The target is thermostable hemolysin from Acinetobacter sp. WCHAc010034: MRAESFISDKYKEIHNASLSEFFSTLFAGYTENGMQVAIGMETLSGKDAFLEQYLETPVQVSLEKFTQSKVSRDKLVEIGNLASLNIENAKLMVAFLVFHLSRQKVEWAVCTGTVAVRYVLQQMRLHFHVIDKADPNALGAAQKQWGNYYQQKPLVLAINVAEALAVTQEIYDSNF

The starting design is a 71-residue minibinder: MSERERIRRSVRRIKRIAEADPDAAPDSEPDEPGRRLAVFARVKDRIEPVALVIDLTNGRLRILTAEELER

Predicted complex (target, then binder):
């Protein structure tokens, strides 16, 4: 099964949404029972973020309020397209992603997070900043393809990768 | 069987599943929370192994990168 099909099937099941576009990098987590979780990532160097359509300014302007310093888009990723068969595999994928982004020298991950996504982050004790609401009116007619997604009260979130790694590395075991 | 050998066997099985033709592979089924996730990245028309994430059941995780798995 392709990651796009896995994600679109899950979004149809959960949100009655008909997704046709995906982020340029898709991570897929497998067990012996096949694909269990997928998540998308987009680097923001030279690109607009999908979530910036909810914002009045570029996302780095919002992040600079938290850091009190300049933020480069070369150090930013947008995360989305999360689909998982269960919450525990979603947590493993998020832990992997924090590790991966840190190794790639990413400083901030930004995403549109539903109540369910925020619950996963909270269960993992990962701090996130709320930048704004994700108002469906920003999409105009395109909001129809999202079904009831906005009833899940999505927010535009920012996660500092170094802060997240400090939390998740407490549960990492050194390889022997 | 040593823990390392058990890990290698699990990795080989998961790699075969992930490397099978994605369009021909069986549909994914819901599973009990997995103790291992083999993570692959898809960029355009390429799929590459990235890491194995292992839930050690003591509240700890182990992440083995693709480089660490190749030996």
């Amino acid at each position: 099964m392709r990651a796009e099909s896995f994600i679109s099937d899950k979004y149809k099941e959960i949100h009655n949404a008909s997704l046709s576009e995906f982020f340029s990098t898709l991570f897929a987590g497998y067990t012996e029972n096949g694909m269990q979780v997928a998540i998308g990532m987009e680097t923001l160097s030279g690109k607009d973020a999908f979530l910036e359509q909810y914002l009045e300014t570029p996302v780095q302007v919002s992040l600079e309020k938290f850091t009190q310093s300049k933020v480069s888009r070369d150090k930013l990723v947008e995360i989305g397209n999360l689909a998982s068969l269960n919450i525990e595999n979603a947590k493993l994928m998020v832990a992997f992603l924090v590790f991966h982004l840190s190794r790639q020298k990413v400083e901030w991950a930004v995403c549109t997070g539903t109540v369910a996504v925020r619950y996963v982050l909270q269960q993992m004790r990962l701090h996130f900043h709320v930048i704004d609401k994700a108002d469906p009116n920003a999409l105009g007619a395109a909001q129809k393809q999202w079904g009831n997604y906005y009833q899940q009260k999505p927010l535009v979130l920012a996660i500092n990768v170094a802060e997240a790694l400090a939390v998740t590395q407490e549960i990492y075991d050194s390889n022997f | 069987m040593s823990e390392r050998e058990r890990i290698r066997r699990s990795v080989r099985r998961i790699k075969r599943i992930a490397e099978a033709d994605p369009d021909a592979a069986p549909d994914s089924e819901p599973d009990e929370p997995g103790r291992r996730l083999a993570v692959f990245a898809r960029v355009k028309d390429r799929i590459e192994p990235v890491a194995l994430v292992i839930d050690l059941t003591n509240g700890r995780l182990r992440i083995l990168t693709a480089e660490e798995l190749e030996r």

The site comprises a target strand (Thr25 to Tyr30), the loop after it, a helical face bearing Leu92, Phe96 and Phe99, and the C-terminal stretch around Tyr172. The binder's first strand pairs with the target strand. All structures and binding effects here are inferred by computation, not observed in experiments.

## Mutant 1

This mutant pairs p.Ile47Tyr with p.Arg60Lys. In the binder's second strand, Ile47 grazes target Tyr30; in its third, Arg60 grazes target Glu170, Ile171 and Tyr172.

Predicted binding is essentially unchanged, so the starting design remains the incumbent. The tyrosine packs against target Ala3 and Ala28, the lysine against Ile171, and both hydrogen-bond to the target backbone. Losing binder Val43's contact with target Thr25 may offset these gains.

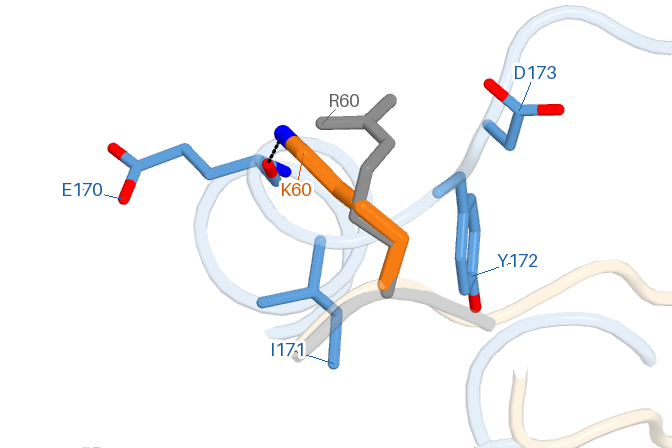
p.Arg60Lys, with the old side chain gray, the new one orange, and target Glu170 to Asp173 blue. Throughout, dashed lines are the polar contacts of just the one model drawn; only those that persist from model to model count as bonds in the text.

## Mutant 2

The mutations are p.Arg13Ala, p.Ala51Phe and p.Asp55Gln. Arg13, in the binder's first helix, forms a salt bridge with target Glu32. On the second strand, Ala51 rests against target Phe96 and Asp55 brushes target Leu92.

Together they are predicted to diminish binding greatly and are discarded. No reliable bound arrangement emerges, so a lost charge pair and crowding near Phe96 are only possible explanations.

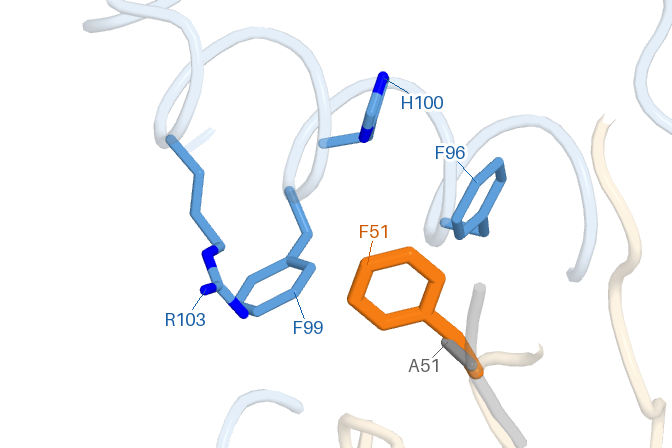
p.Ala51Phe with target Phe96, Phe99, His100 and Arg103.

## Mutant 3

Here p.Ala25Leu accompanies p.Ala38Leu. Binder loop residue Ala25 has no lasting target contact, while first-strand Ala38 shares a backbone hydrogen bond with target Tyr30.

The pair is predicted to boost binding, and this mutant becomes the incumbent. Leu38 keeps the backbone bond and Leu25 finds no partner, so the contacts do not explain the gain.

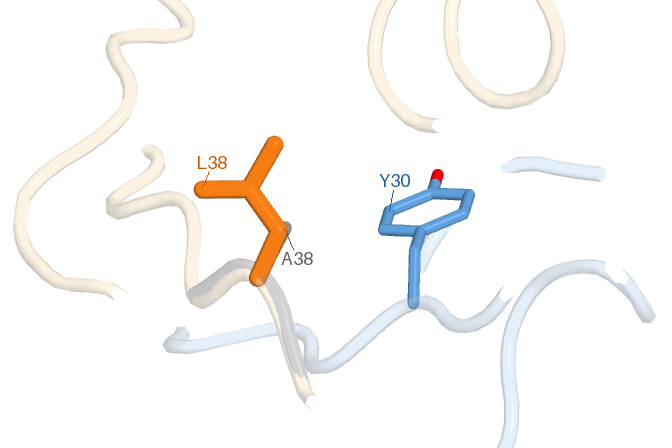
p.Ala38Leu beside target Tyr30.

## Mutant 4

Next come p.Ala51Leu and p.Ile63Tyr. Binder Ala51 touches target Phe96, and third-strand Ile63 starts out against target Phe99 and Tyr172.

Binding is predicted to diminish sharply; the incumbent stays. Tyr63 meets target Phe99 and Arg103 and hydrogen-bonds to His100, but Leu51 has no steady contact. The binder shifts, and its Leu37 loses target Val37 and Leu92. Both enlargements of Ala51 suggest limited room, though neither is tested alone.

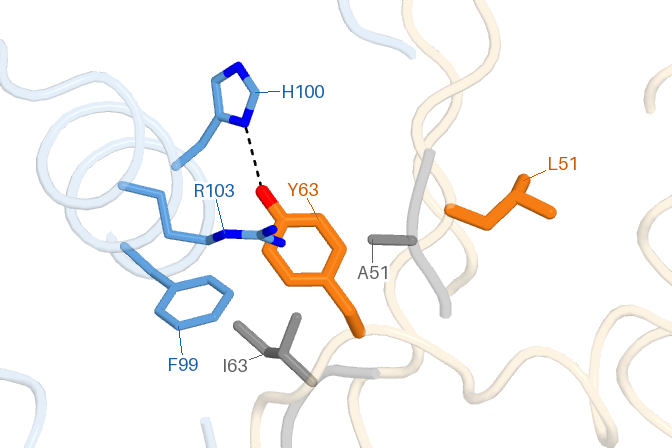
p.Ile63Tyr and p.Ala51Leu with target Phe99, His100 and Arg103, the old binder overlaid on the new pose.

## Mutant 5

This mutant combines p.Leu38Val, p.Asp55Val and p.Leu56Asp. Binder Leu38 pairs with target Tyr30, Asp55 touches target Leu92, and Leu56 lies against target Asp173 and Phe176.

The combination is predicted to boost binding, and all three carry forward. Val38 preserves the pairing, Val55 packs against target Tyr172, and Asp56 disengages. Binder Val53 also regains target Phe96. Valine's preference for strands may help, but no mutation is isolated.

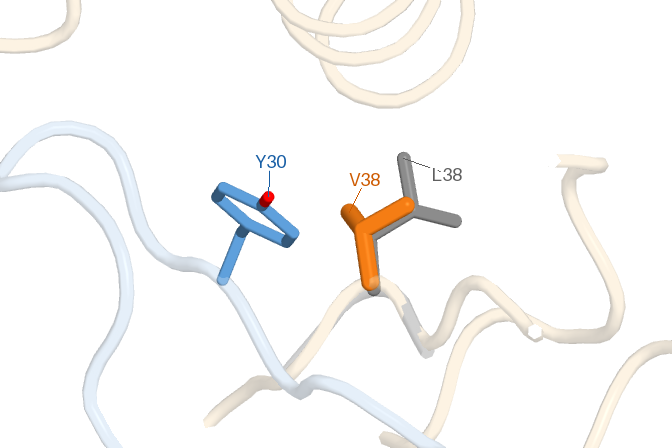
p.Leu38Val beside target Tyr30.

## Mutant 6

The first strand receives p.Leu37Ile, p.Phe40Ile and p.Val43Ala. Leu37 nestles among target Gly29, Val37, Asn89 and Leu92. Phe40 pairs with target Ala28 and leans on Tyr30, while Val43 touches target Thr25.

These mutations are predicted to diminish binding severely and are dropped. Ile37 reaches target Met93 but loses Val37 and Asn89, Ile40 keeps both partners, and Ala43 only skims the target. Smaller or differently branched side chains probably fill this surface less well.

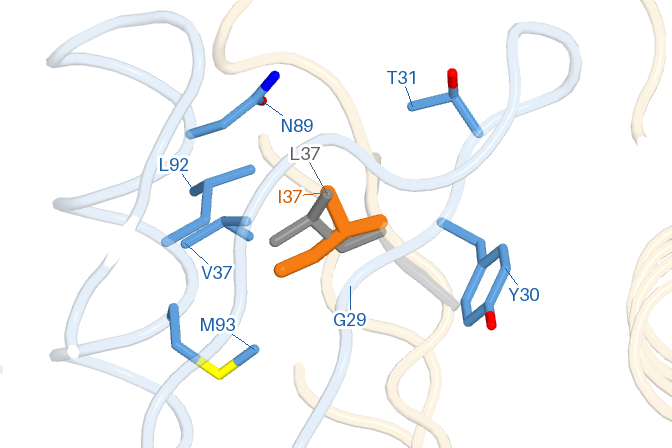
p.Leu37Ile among target Gly29, Val37, Asn89, Leu92 and Met93.

## Mutant 7

The same strand takes p.Val39Phe and p.Phe40His. Val39 sits against target Phe27 and Phe96; Phe40 engages target Ala28 and Tyr30.

Predicted binding diminishes steeply, leaving the incumbent in place. The binder cannot be positioned with confidence. Phenylalanine may overfill valine's space, or the more polar histidine may suit Tyr30 poorly.

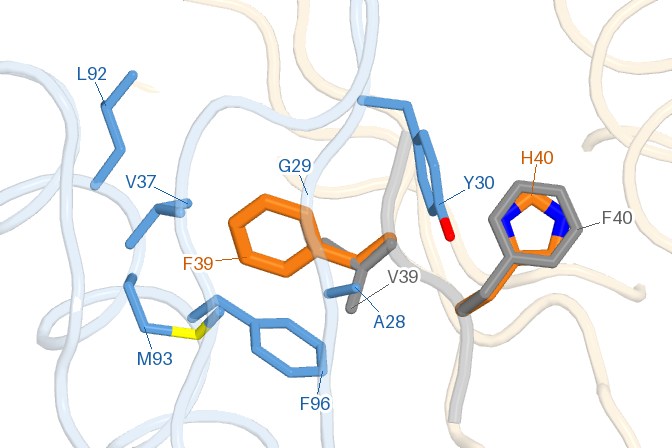
p.Val39Phe and p.Phe40His with target Ala28, Tyr30, Met93 and Phe96.

## Mutant 8

On the third strand, the mutations are p.Leu61Ile and p.Thr65Asp. Leu61 contacts target Tyr172 and Phe176, and its backbone hydrogen-bonds to Ser174. Thr65 touches target Phe99.

The pair is predicted to diminish binding greatly and is not kept. Ile61 touches target Leu92 instead, and Asp65 loses contact. Altered branching and a charge beside an aromatic ring could both contribute.

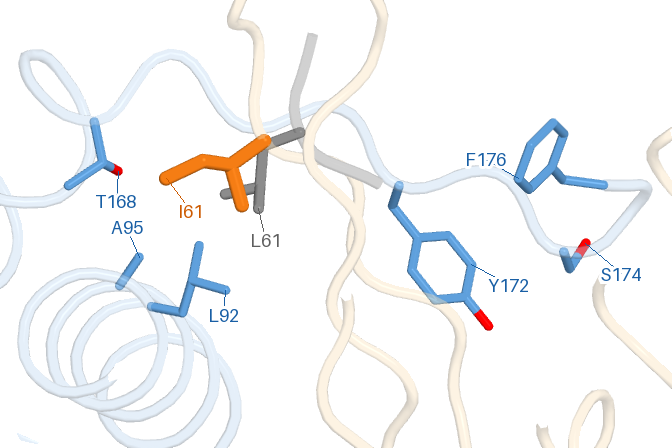
p.Leu61Ile with target Leu92, Tyr172, Ser174 and Phe176.

## Mutant 9

Two binder prolines change: p.Pro22Leu in a loop and p.Pro49Leu in the second strand. Neither proline consistently touches the target.

A predicted boost in binding makes this the incumbent. Leu22 merely grazes target Met1 and Leu49 has no partner, but the binder's helix gains contacts with target Tyr30 and Glu32. The benefit may be indirect, since replacing proline frees the backbone and restores an amide hydrogen.

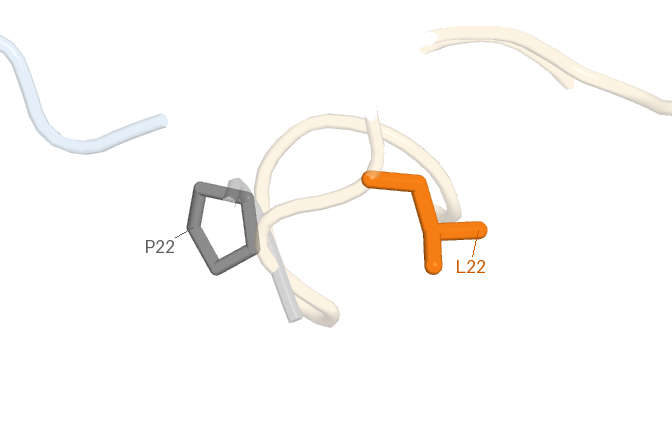
p.Pro22Leu, with the old binder overlaid on the new pose.

## Mutant 10

Binder loop residues change through p.Asp21Glu and p.Asp31Ser. Asp21 hydrogen-bonds to target Met1 and Arg2, and Asp31 to target Thr31, Glu32 and Asn33.

Binding is predicted to diminish, so the incumbent stands. Neither replacement holds a steady contact. These polar networks may depend on aspartate's particular reach.

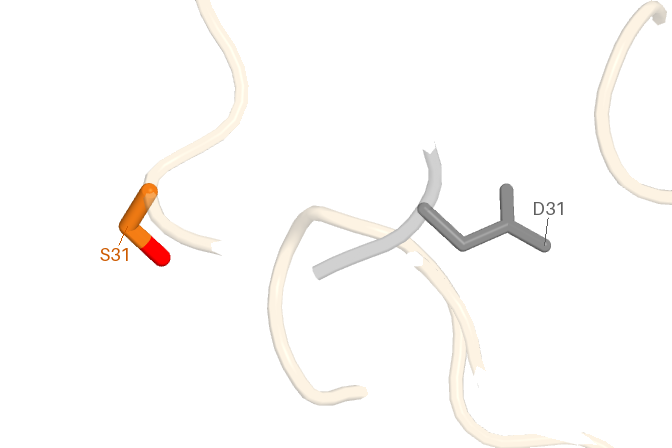
p.Asp31Ser, with the old binder superimposed on the new pose.

## Mutant 11

This mutant carries p.Arg13Lys and p.Glu29Val. Binder Arg13 forms the salt bridge to target Glu32, and binder Glu29 bonds through its backbone to target Asn33.

Predicted binding holds about level, and neither mutation is adopted. Lys13 scarcely reaches Glu32, while Val29 retains the backbone bond. The salt bridge therefore looks dispensable here.

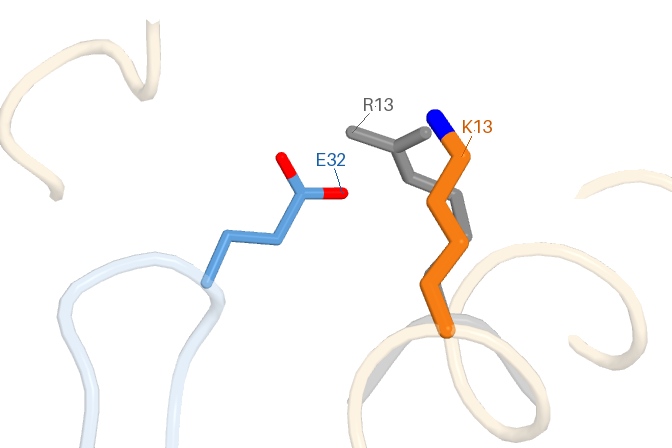
p.Arg13Lys beside target Glu32.

## Mutant 12

Next are p.Asp21Trp and p.Asp45Glu, both in binder loops. Asp21 holds target Met1 and Arg2; Asp45 has no regular partner.

The mutations are predicted to diminish binding and are set aside. Neither new residue engages the target, and binder Ile14 loses target Tyr30 and Thr31. Losing Asp21's hydrogen bonds is a plausible cause shared with mutant 10.

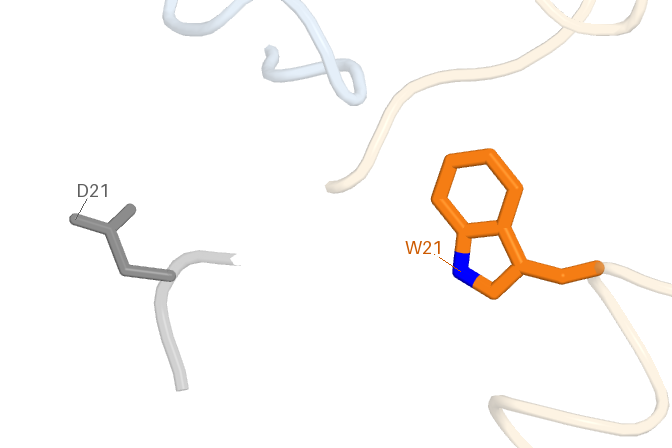
p.Asp21Trp, with the old binder overlaid on the new pose.

## Mutant 13

Here p.Gly34Ser joins p.Leu61Trp. The backbone of binder loop residue Gly34 bonds to target Asn89, and Leu61 lies against target Tyr172 and Phe176.

Binding is predicted to diminish substantially, and the incumbent remains. Trp61 reaches target Leu92, Ala95, Met124 and Thr168, yet Ser34 disengages and the binder's loop loses bonds to target Thr31 and Asn33. The loop may need glycine's flexibility, or tryptophan's bulk may displace the binder.

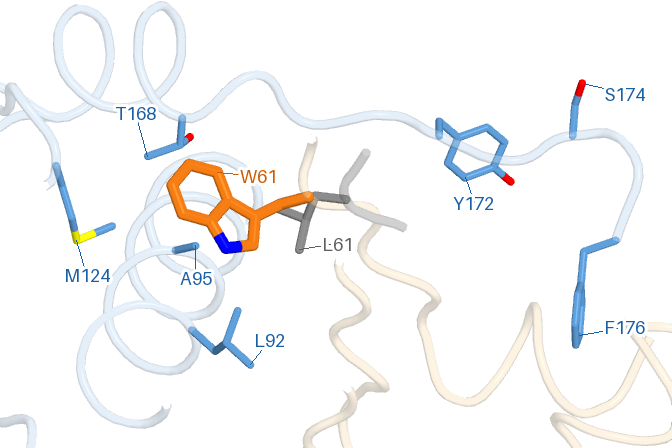
p.Leu61Trp among target Leu92, Ala95, Met124, Thr168 and Tyr172.

## Mutant 14

The mutations are p.Glu29Ser and p.Val50Phe. Binder Glu29 bonds to target Asn33, and second-strand Val50 touches target Phe96.

This pairing is predicted to diminish binding heavily and is dropped. Ser29 keeps a backbone bond to Asn33, and Phe50 spans target Phe27, Phe96 and His100. However, the binder shifts and loses contacts with target Tyr30 and Gly34, suggesting that the larger ring pushes it aside.

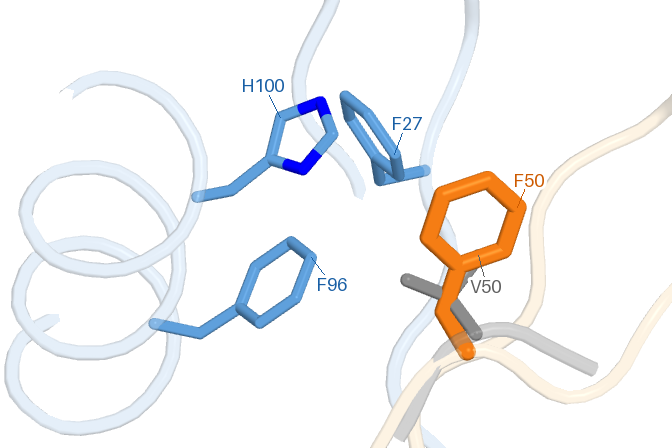
p.Val50Phe with target Phe27, Phe96 and His100.

## Mutant 15

A single mutation, p.Ile14Val, shortens a binder helix residue that rests against target Tyr30, Thr31 and Glu32.

It is predicted to boost binding and is kept. Val14 retains those partners. Binder Leu37 and Val39 gain target Asn89 and Met93, respectively, although some contacts elsewhere lapse, including binder Val55's with target Tyr172. Removing a methyl group may let the first strand settle more snugly.

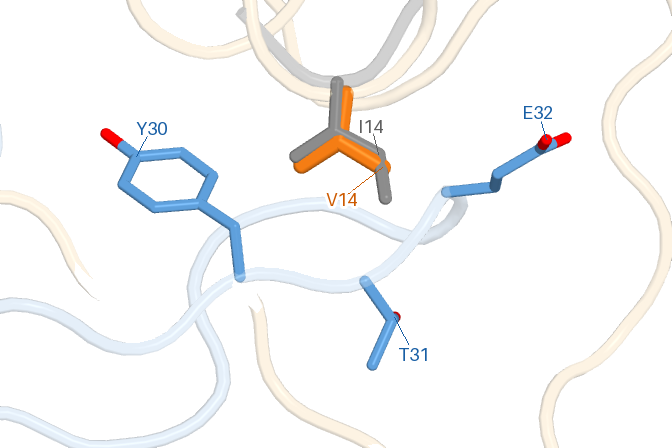
p.Ile14Val with target Tyr30, Thr31 and Glu32.

## Final design

Mutant 15 is the best overall, with predicted binding far above the start: MSERERIRRSVRRVKRIAEADLDALPDSEPDEPGRRLVVFARVKDRIELVALVIVDTNGRLRILTAEELER

It carries p.Ile14Val, p.Pro22Leu, p.Ala25Leu, p.Ala38Val, p.Pro49Leu, p.Asp55Val and p.Leu56Asp.

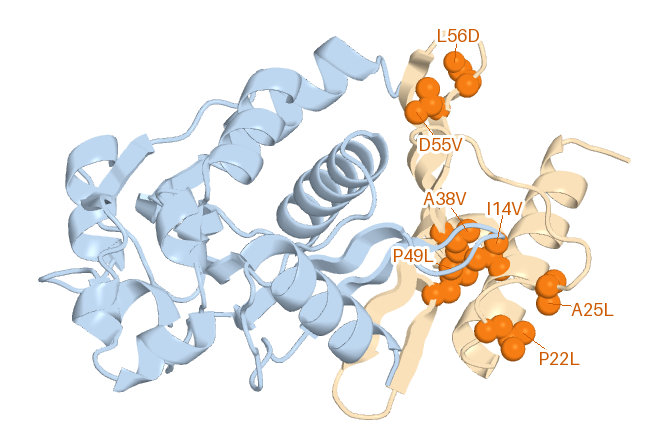
The final complex, with the target pale blue, the binder pale orange, and side chains changed from the start as orange spheres.

## What the target wants

The predictions favor a binder strand whose positions 38, 40 and 42 pair with the backbone of target Tyr30, Ala28 and Leu26. Binder Leu37, Val39 and Phe40 supply its hydrophobic packing. Compact Val50, Ala51 and Val53 suit target Phe96, binder Ile63 and Thr65 cover target Phe99, and binder Leu61 meets target Tyr172.

Around this core, they favor valine over isoleucine at binder position 14, the only change tested alone. The better designs also keep hydrogen-bonding aspartates at 21 and 31 and glycine at 34, and have leucine instead of proline at 22 and 49.

They disfavor extra bulk at binder positions 39, 50, 51, 61 and 63, isoleucine at 37 or 61, and charge at 65, though each warning comes from combined mutations. New local contacts appear to be worth little when they unseat the rest of the interface.